User: The target is a transcription regulator.

Target sequence: MGTSTDDSEASDEFPPEKRLEAPNTRLIKAGIATIPDMETLQECVAYENAHQNRTQILRRLKWKAEELREGEE

Starting nanobody, numbered sequentially: QVQLQESGGGLVQPGGSLRLSCAASGFISDNYMMSWVRQAPGEGREWVSDINLKVDLTFYADSVKGRFTIARDNVKNTLYLLMDSLKSDDTAVYYCARRKGYSPPYNVAGRDHWGQGTQVTVSS

Backbone model:
Amino acid sequence: MGTSTDDSEASDEFPPEKRLEAPNTRLIKAGIATIPDMETLQECVAYENAHQNRTQILRRLKWKAEELREGEE
Amino acid sequence: QVQLQESGGGLVQPGGSLRLSCAASGFISDNYMMSWVRQAPGEGREWVSDINLKVDLTFYADSVKGRFTIARDNVKNTLYLLMDSLKSDDTAVYYCARRKGYSPPYNVAGRDHWGQGTQVTVSS
């Protein structure tokens, strides 16, 4: 059990770069659908804004934000 | 070069409302996110809210969620923070700031342009 942190030393195993720089738009959209919370989504928005700043991707991120907020209690 | 000027602060009772304004001189590209950050006396700066200017996607700290609304007016080049249901814990100097490039959104060290601040005091 001494490996509880070693196999996951990259605690952000799906960082914004990996999620948003996927090889095609279908994979990028699938990656966005798996964003688990607003903190991760905000990091993705910041990454996209600072790099390609694509409106289609930002709009998809906005829709995901609306979905995450509807699920909040 | 952009310069930011906050206004709209003041003394308000708990449960009250205020609208803060952040007027920008110079160009604010939609390649930036803008922020509201606050600092209570003797404390560090605390992130309050962000807006992505390209698609108007907004983010809020848990402490203000449901009570505060960030908005902007492109024609007047002005950012707003609409504050409702104010509590004594909201007492602080409020700053608007431009987000610097890529950095974690909730890390206030990632802002490179700051206004001078406007005081909000919530006291019964």

Every structure and binding outcome here is computed, not measured.

The first mutant is D30K/F59K. The binder's D30, in CDR1, grazes target N49 and N53, while its F59, in CDR2, rests against target M38, L41, Q42 and V45. Characterise the predicted effect on binding.

Expert: Strongly unfavourable: predicted binding suffers, and no reliable pose emerges. Putting a charge on a largely hydrophobic helical patch is the likely cause, though D30K may contribute. The starting design remains the incumbent.

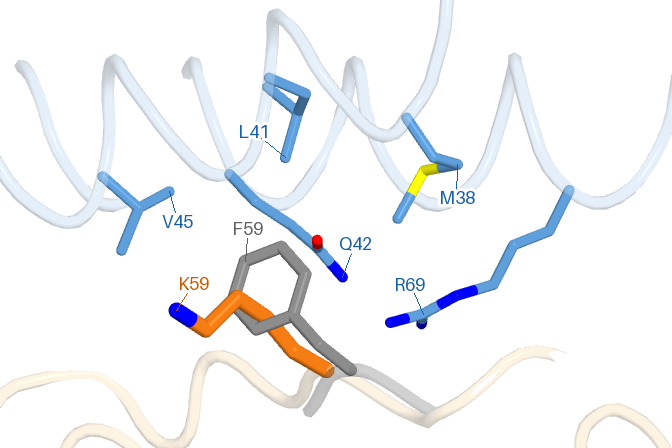
F59K beside target M38, L41, Q42, V45 and R69, with the old side chain gray, the new one orange and target residues blue. Dashes in these pictures mark polar contacts in a single prediction; only those that persist from model to model count as bonds in the text.

User: In M33L/S103G, CDR1's M33 contacts target V45 and A46, and CDR3's S103 skims A46. True or false: the mutant is predicted to bind less well than the incumbent.

Expert: False; it is predicted to bind better and becomes the incumbent. L33 meets target A46 and N49, and G103 brushes target E43. Binder L57 and Y106 lose their packing against target V45 and E39, respectively. Leucine may fit this helix more snugly, but either mutation could be responsible.

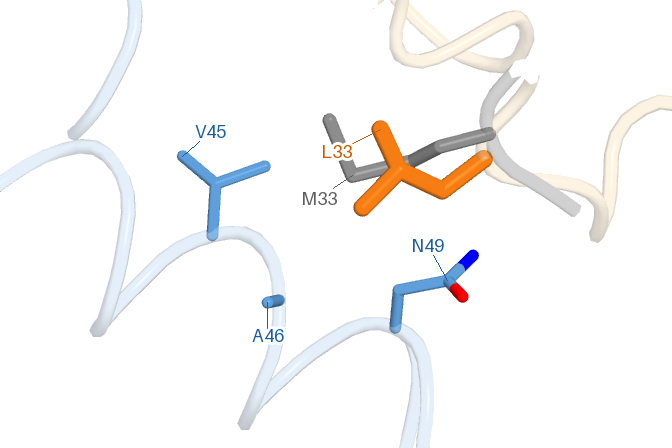
M33L with target V45, A46 and N49.

User: In CDR3, Y102 lies against target A46, Y47 and H51, and Y106 just reaches target E39. Does Y102F/Y106F enhance predicted binding?

Expert: No, it reduces predicted binding. F102 settles against target A50 instead, and F106 has no stable partner. One or both lost hydroxyls may help position the loop.

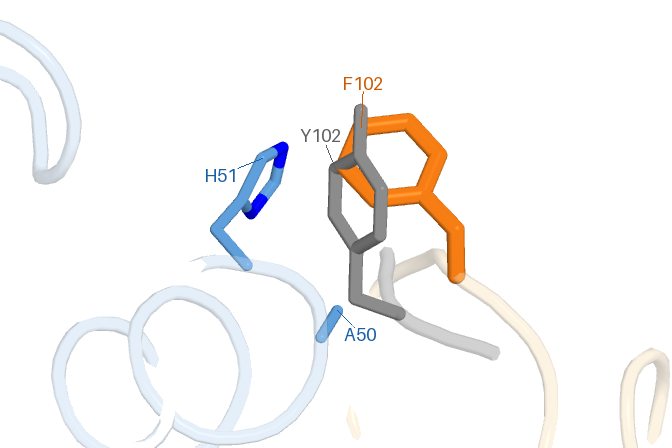
Y102F near target A50 and H51, with the old binder overlaid on the new pose.

User: In CDR2, N52 contacts target V45 and L58. Binder V55 touches target L58 and K62, and its backbone hydrogen-bonds to K62. Is N52L/V55G predicted to be the better binder?

Expert: No, it is predicted to be far worse, with no dependable pose. Glycine removes a hydrophobic side chain and may loosen the loop, although the leucine could also be at fault.

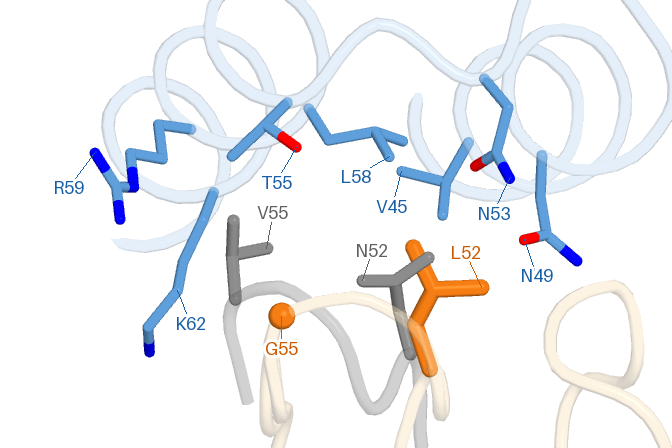
N52L/V55G amid target V45, N49, N53, T55, L58, R59 and K62.

User: V55A/G101N changes that same valine, along with CDR3's G101, which grazes target A46. Choose one label for the prediction: beneficial, detrimental or neutral.

Expert: Detrimental, by a large predicted margin, and the binder cannot be placed with confidence. Alanine may be too short to cover target L58, or asparagine may crowd a turn that needs glycine.

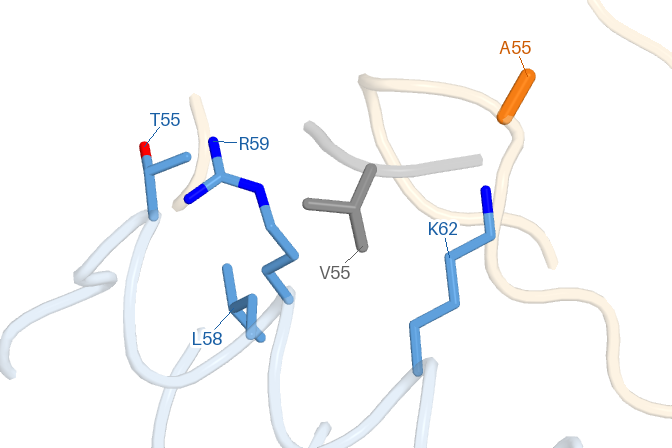
V55A overlaid on the earlier pose, near target T55, L58, R59 and K62.

User: Binder N52 sits against target V45 and L58, while CDR3's V108 makes no lasting contact. Characterise the predicted effect of N52K/V108F.

Expert: Favourable: predicted binding improves, making this the incumbent. K52 lies along target V45, N49 and L58 and hydrogen-bonds to N49 and N53. Lysine plausibly suits this mixed surface, with its carbon chain covering hydrophobic residues and its amine reaching the amides. F108 still has no steady contact, though an indirect contribution is possible.

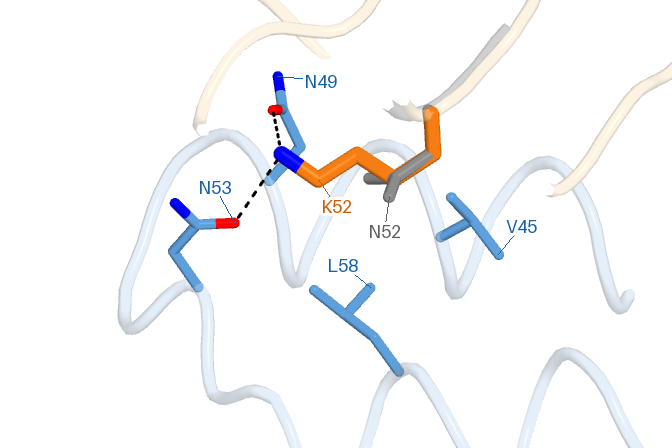
N52K with target V45, N49, N53 and L58.

User: Binder F59 covers target M38, L41, Q42 and V45, and binder G103 skims target E43 and A46. True or false: F59M/G103Y is predicted to bind less well than the incumbent.

Expert: True, it is predicted to bind far less well. M59 keeps only target Q42 and V45, and Y103 merely brushes target A46. Binder L57 gains target V45, but binder L33, D50 and K52 lose their links to target A46, Q42 and V45, respectively. A flexible methionine probably cannot replace the ring's broad face, and tyrosine may also disturb CDR3.

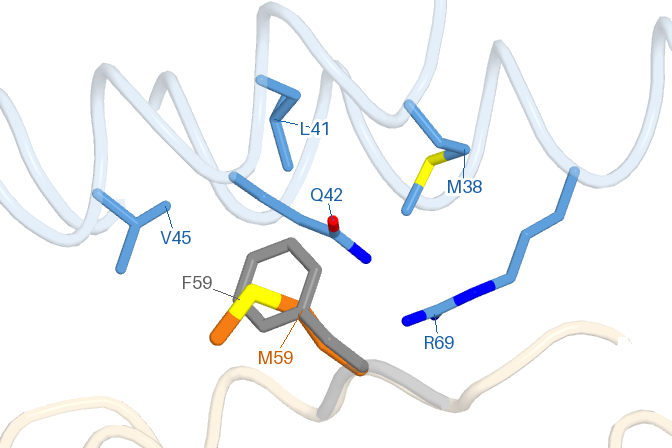
F59M with target M38, L41, Q42, V45 and R69.

User: L33V/F59S replaces that same ring and shortens binder L33, which contacts target A46 and N49. Does it enhance predicted binding?

Expert: No, it sharply reduces predicted binding and leaves no trustworthy pose. Small, polar serine probably leaves the hydrophobic patch uncovered, while valine may lack leucine's reach.

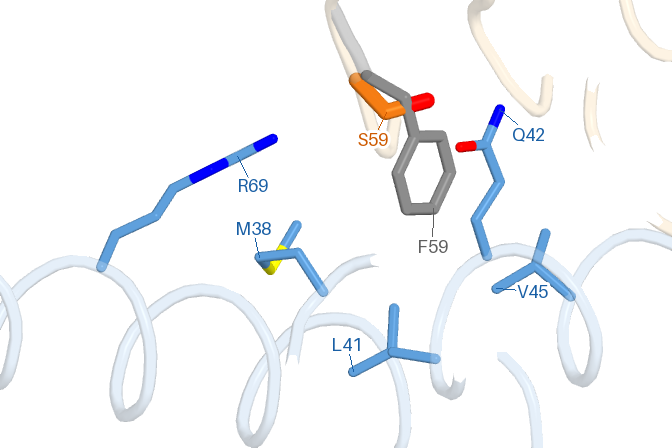
F59S overlaid on the earlier pose, near target M38, L41, Q42, V45 and R69.

User: In CDR2, L57 leans on target K62, and F59 covers the patch around target L41. Is L57G/F59L predicted to be the better binder?

Expert: No, it is predicted to be much worse, and its placement is uncertain. Hydrophobicity alone may not suffice at position 59, but the simultaneous loss of the L57 side chain prevents a firm conclusion.

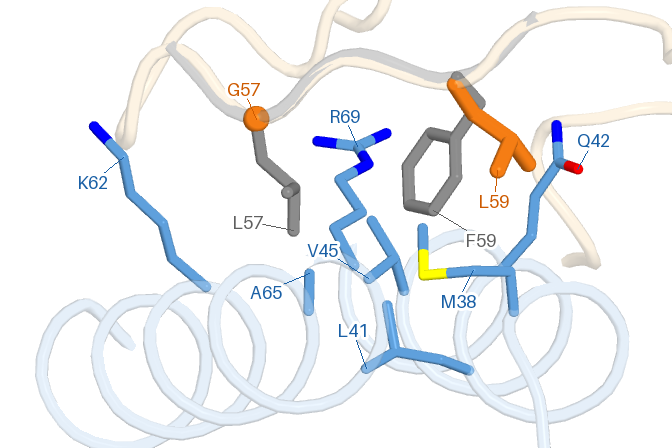
L57G/F59L overlaid on the earlier pose, near target M38, L41, Q42, V45 and K62.

User: Binder L33 touches target A46 and N49, and the backbone of CDR2's T58 hydrogen-bonds to target R69. Label the prediction for L33V/T58Y: beneficial, detrimental or neutral.

Expert: Detrimental: predicted binding falls steeply, with no convincing pose. Both mutants containing L33V fare badly, which hints that length matters there, but neither isolates it. A bulky tyrosine could also displace the backbone at position 58.

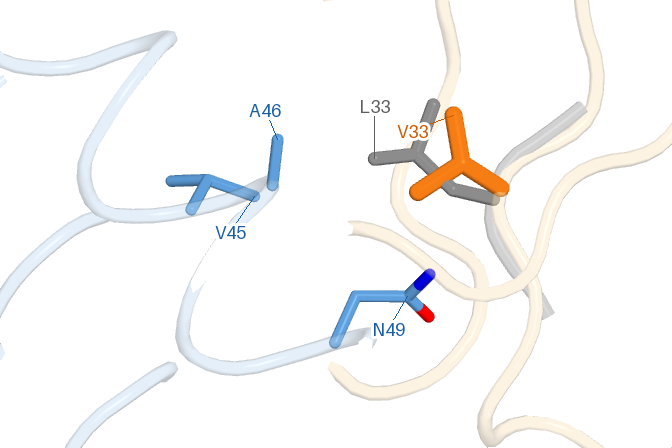
L33V overlaid on the earlier pose, near target V45, A46 and N49.

User: Binder K52 lies along target V45, N49 and L58 and hydrogen-bonds to N49 and N53. The backbone of CDR3's R99 also bonds to target N49. Characterise the predicted effect of K52D/R99V.

Expert: Very unfavourable: predicted binding suffers, and no clear pose results. Aspartate is short and cannot donate hydrogen bonds as lysine does, which probably matters here. Valine might also reshape the base of CDR3.

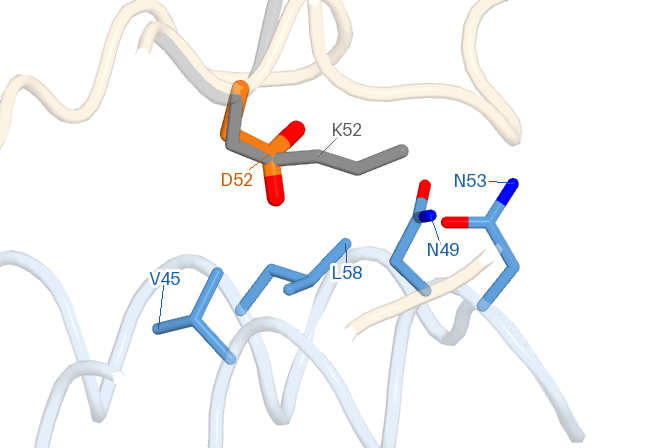
K52D overlaid on the earlier pose, near target V45, N49, N53 and L58.

User: CDR1's Y32 grazes target N49, while binder V55 contacts target L58 and bonds through its backbone to target K62. True or false: Y32Q/V55G is predicted to bind less well than the incumbent.

Expert: True; predicted binding is far weaker. The binder adopts a different pose, in which neither Q32 nor G55 holds a stable contact. Each mutant that shrinks V55 fares poorly, suggesting that its bulk helps seat CDR2, though each carries a second mutation.

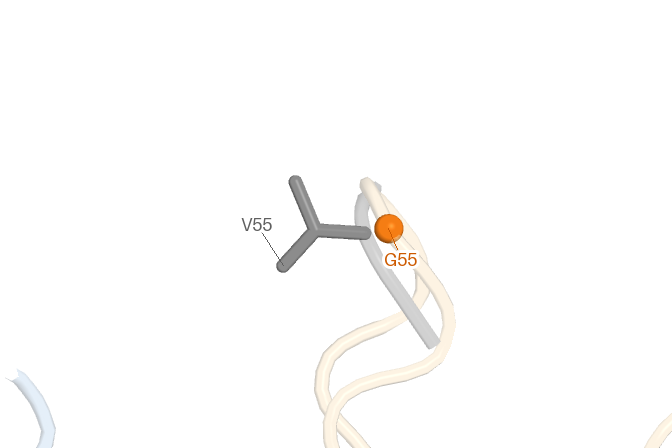
V55G with the old binder overlaid on the new pose and no target residue close enough to draw.

User: In CDR3, K100 skims target N49 and A50, and Y102 rests on target A46, Y47, A50 and H51. Does K100A/Y102L enhance predicted binding?

Expert: Yes, it enhances predicted binding and becomes the incumbent. A100 keeps the same light touches, while L102 contacts only target Y47 and H51. The contacts do not explain the gain; smaller side chains may let the loop settle more comfortably.

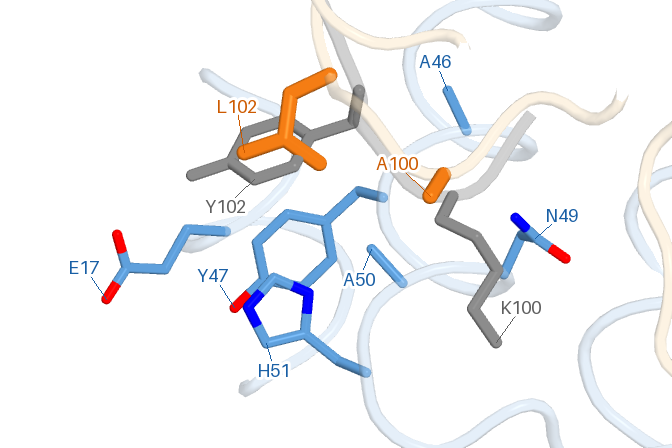
K100A/Y102L with target E17, A46, Y47, N49, A50 and H51.

User: CDR2's D50 hydrogen-bonds to target Q42, and binder A100 brushes target N49 and A50. Is D50T/A100H predicted to be the better binder?

Expert: No, it is predicted to be far worse, without a reliable pose. Histidine may crowd the target helix, or threonine may disrupt the packing and polar contacts around binder position 50.

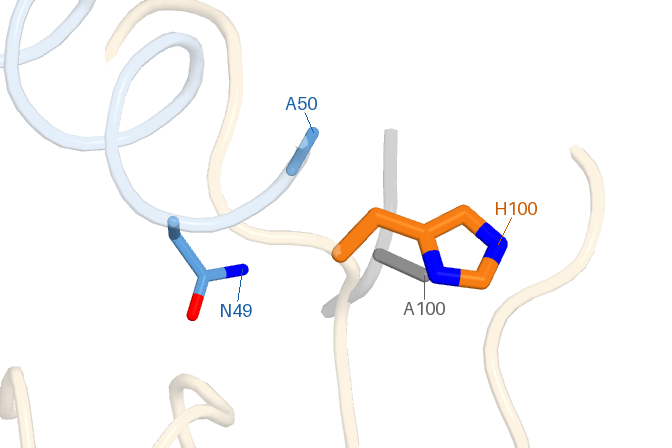
A100H overlaid on the earlier pose, near target N49 and A50.

User: CDR1's N31 hydrogen-bonds to target N53. CDR2's K54 bonds to that residue's backbone and lies against target T55 and L58. Label the prediction for N31D/K54R: beneficial, detrimental or neutral.

Expert: Neutral: predicted binding is about the same, so the incumbent stays. D31 only grazes target N49 and N53, while R54 keeps lysine's contacts and adds a hydrogen bond to target T55. Framework K65 gains a salt bridge to target E72, but binder L33 loses target A46 and binder D50 loses its bond to target Q42. The gains and losses may cancel.

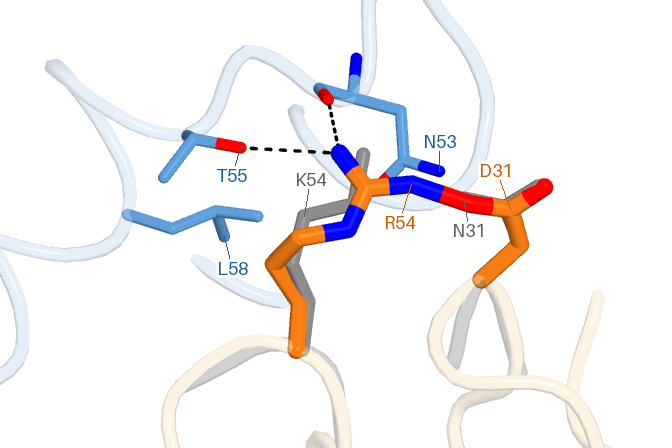
N31D/K54R with target N53, T55 and L58.

User: Binder K52 spans target V45, N49 and L58, bonding to N49 and N53, and binder L102 touches target Y47 and H51. Characterise the predicted effect of K52L/L102Y.

Expert: Strongly unfavourable: predicted binding suffers. L52 keeps the packing but loses the hydrogen bonds, and Y102 adds target A46. Binder K54 trades contact with target L58 for a bond to T55, and binder R99 loses its bond to target N49. Earlier incumbents accommodate Y102, so the missing amine is the likelier cause, though the reversion may contribute.

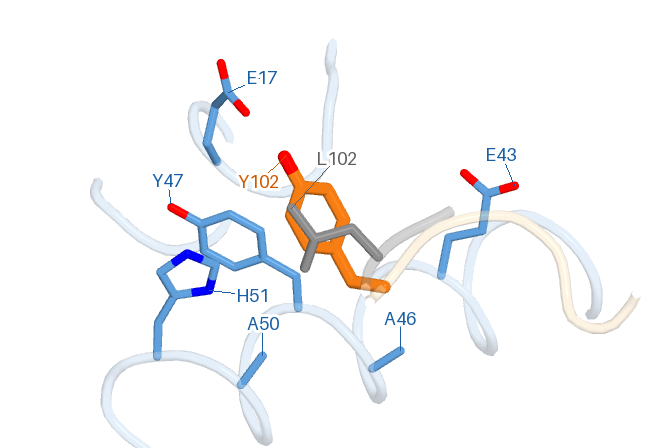
L102Y with target E17, E43, A46, Y47, A50 and H51.

User: Binder K54 engages target N53, T55 and L58, and binder L57 leans on target K62. True or false: K54Y/L57Y is predicted to bind less well than the incumbent.

Expert: True, it is predicted to bind much less well, and no credible pose emerges. Two added rings may be too bulky where CDR2 meets the target helix.

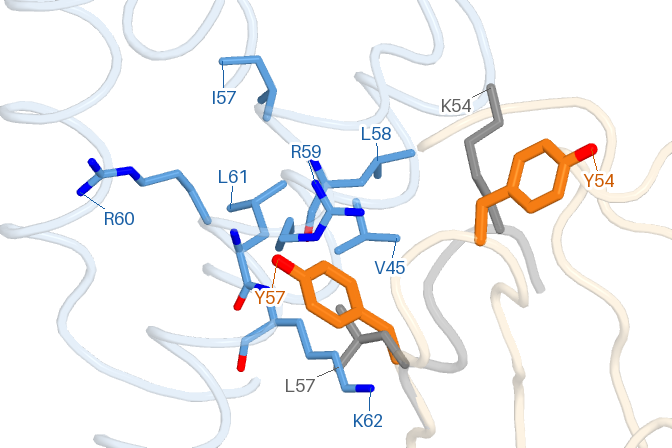
K54Y/L57Y overlaid on the earlier pose, near target V45 and I57 through K62.

User: Binder N31 hydrogen-bonds to target N53, and binder K54 contacts target N53, T55 and L58. Does N31Y/K54S enhance predicted binding?

Expert: No, predicted binding is essentially unaltered, and the incumbent stays. Y31 bonds to target N53 through its own backbone, while S54 just reaches target L58. Binder L33 loses target A46, and binder D50 loses its bond to target Q42. The long side chain at position 54 appears dispensable, at least alongside Y31.

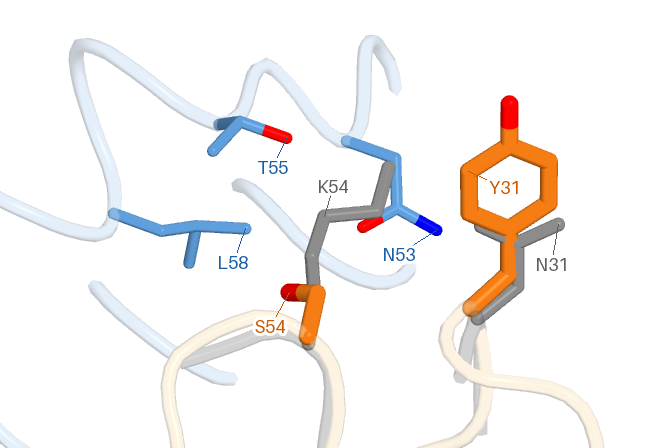
N31Y/K54S with target N53, T55 and L58.

User: Which design is best overall?

Expert: The incumbent, carrying M33L/N52K/K100A/Y102L/S103G/V108F, is predicted to bind far better than the start, with a confidently modelled interface.

Final sequence: QVQLQESGGGLVQPGGSLRLSCAASGFISDNYLMSWVRQAPGEGREWVSDIKLKVDLTFYADSVKGRFTIARDNVKNTLYLLMDSLKSDDTAVYYCARRAGLGPPYNFAGRDHWGQGTQVTVSS

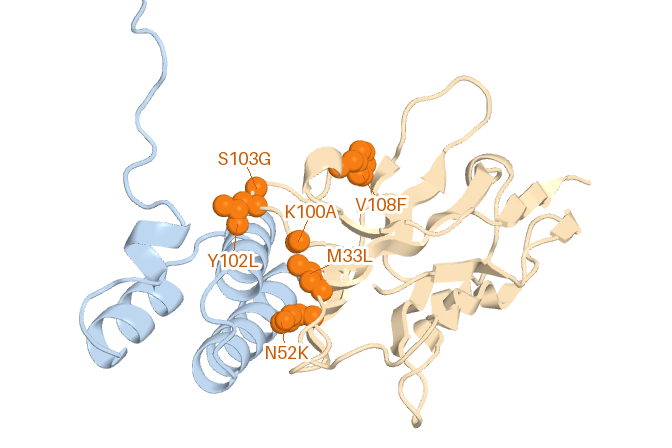
The final complex, with the target pale blue, the binder pale orange and side chains that differ from the start as orange spheres.

User: What does this target want from a binder?

Expert: The predictions favour an interface centred on CDR2, though paired mutations make each residue's role an inference. Position 59 suits a broad hydrophobic ring, phenylalanine, over target M38, L41, Q42 and V45. Position 52 suits a long hydrogen-bond donor, lysine, that crosses target V45 and L58 to reach N49 and N53. Binder V55 and L57 supply medium-sized aliphatic contacts with target L58 and K62.

Around that core, the predictions favour leucine at 33 against target A46 and N49, leucine at 102 against target Y47 and H51, and small residues at 100, 101 and 103. Binder W47, D50 and P105 surround target Q42, while the backbones of binder T58 and R99 bond to target R69 and N49. Positions 31 and 54 tolerate some variety.

The predictions argue against replacing the ring at 59, shrinking 33, 55 or 57, placing aspartate or leucine at 52, or putting tyrosines at both 54 and 57.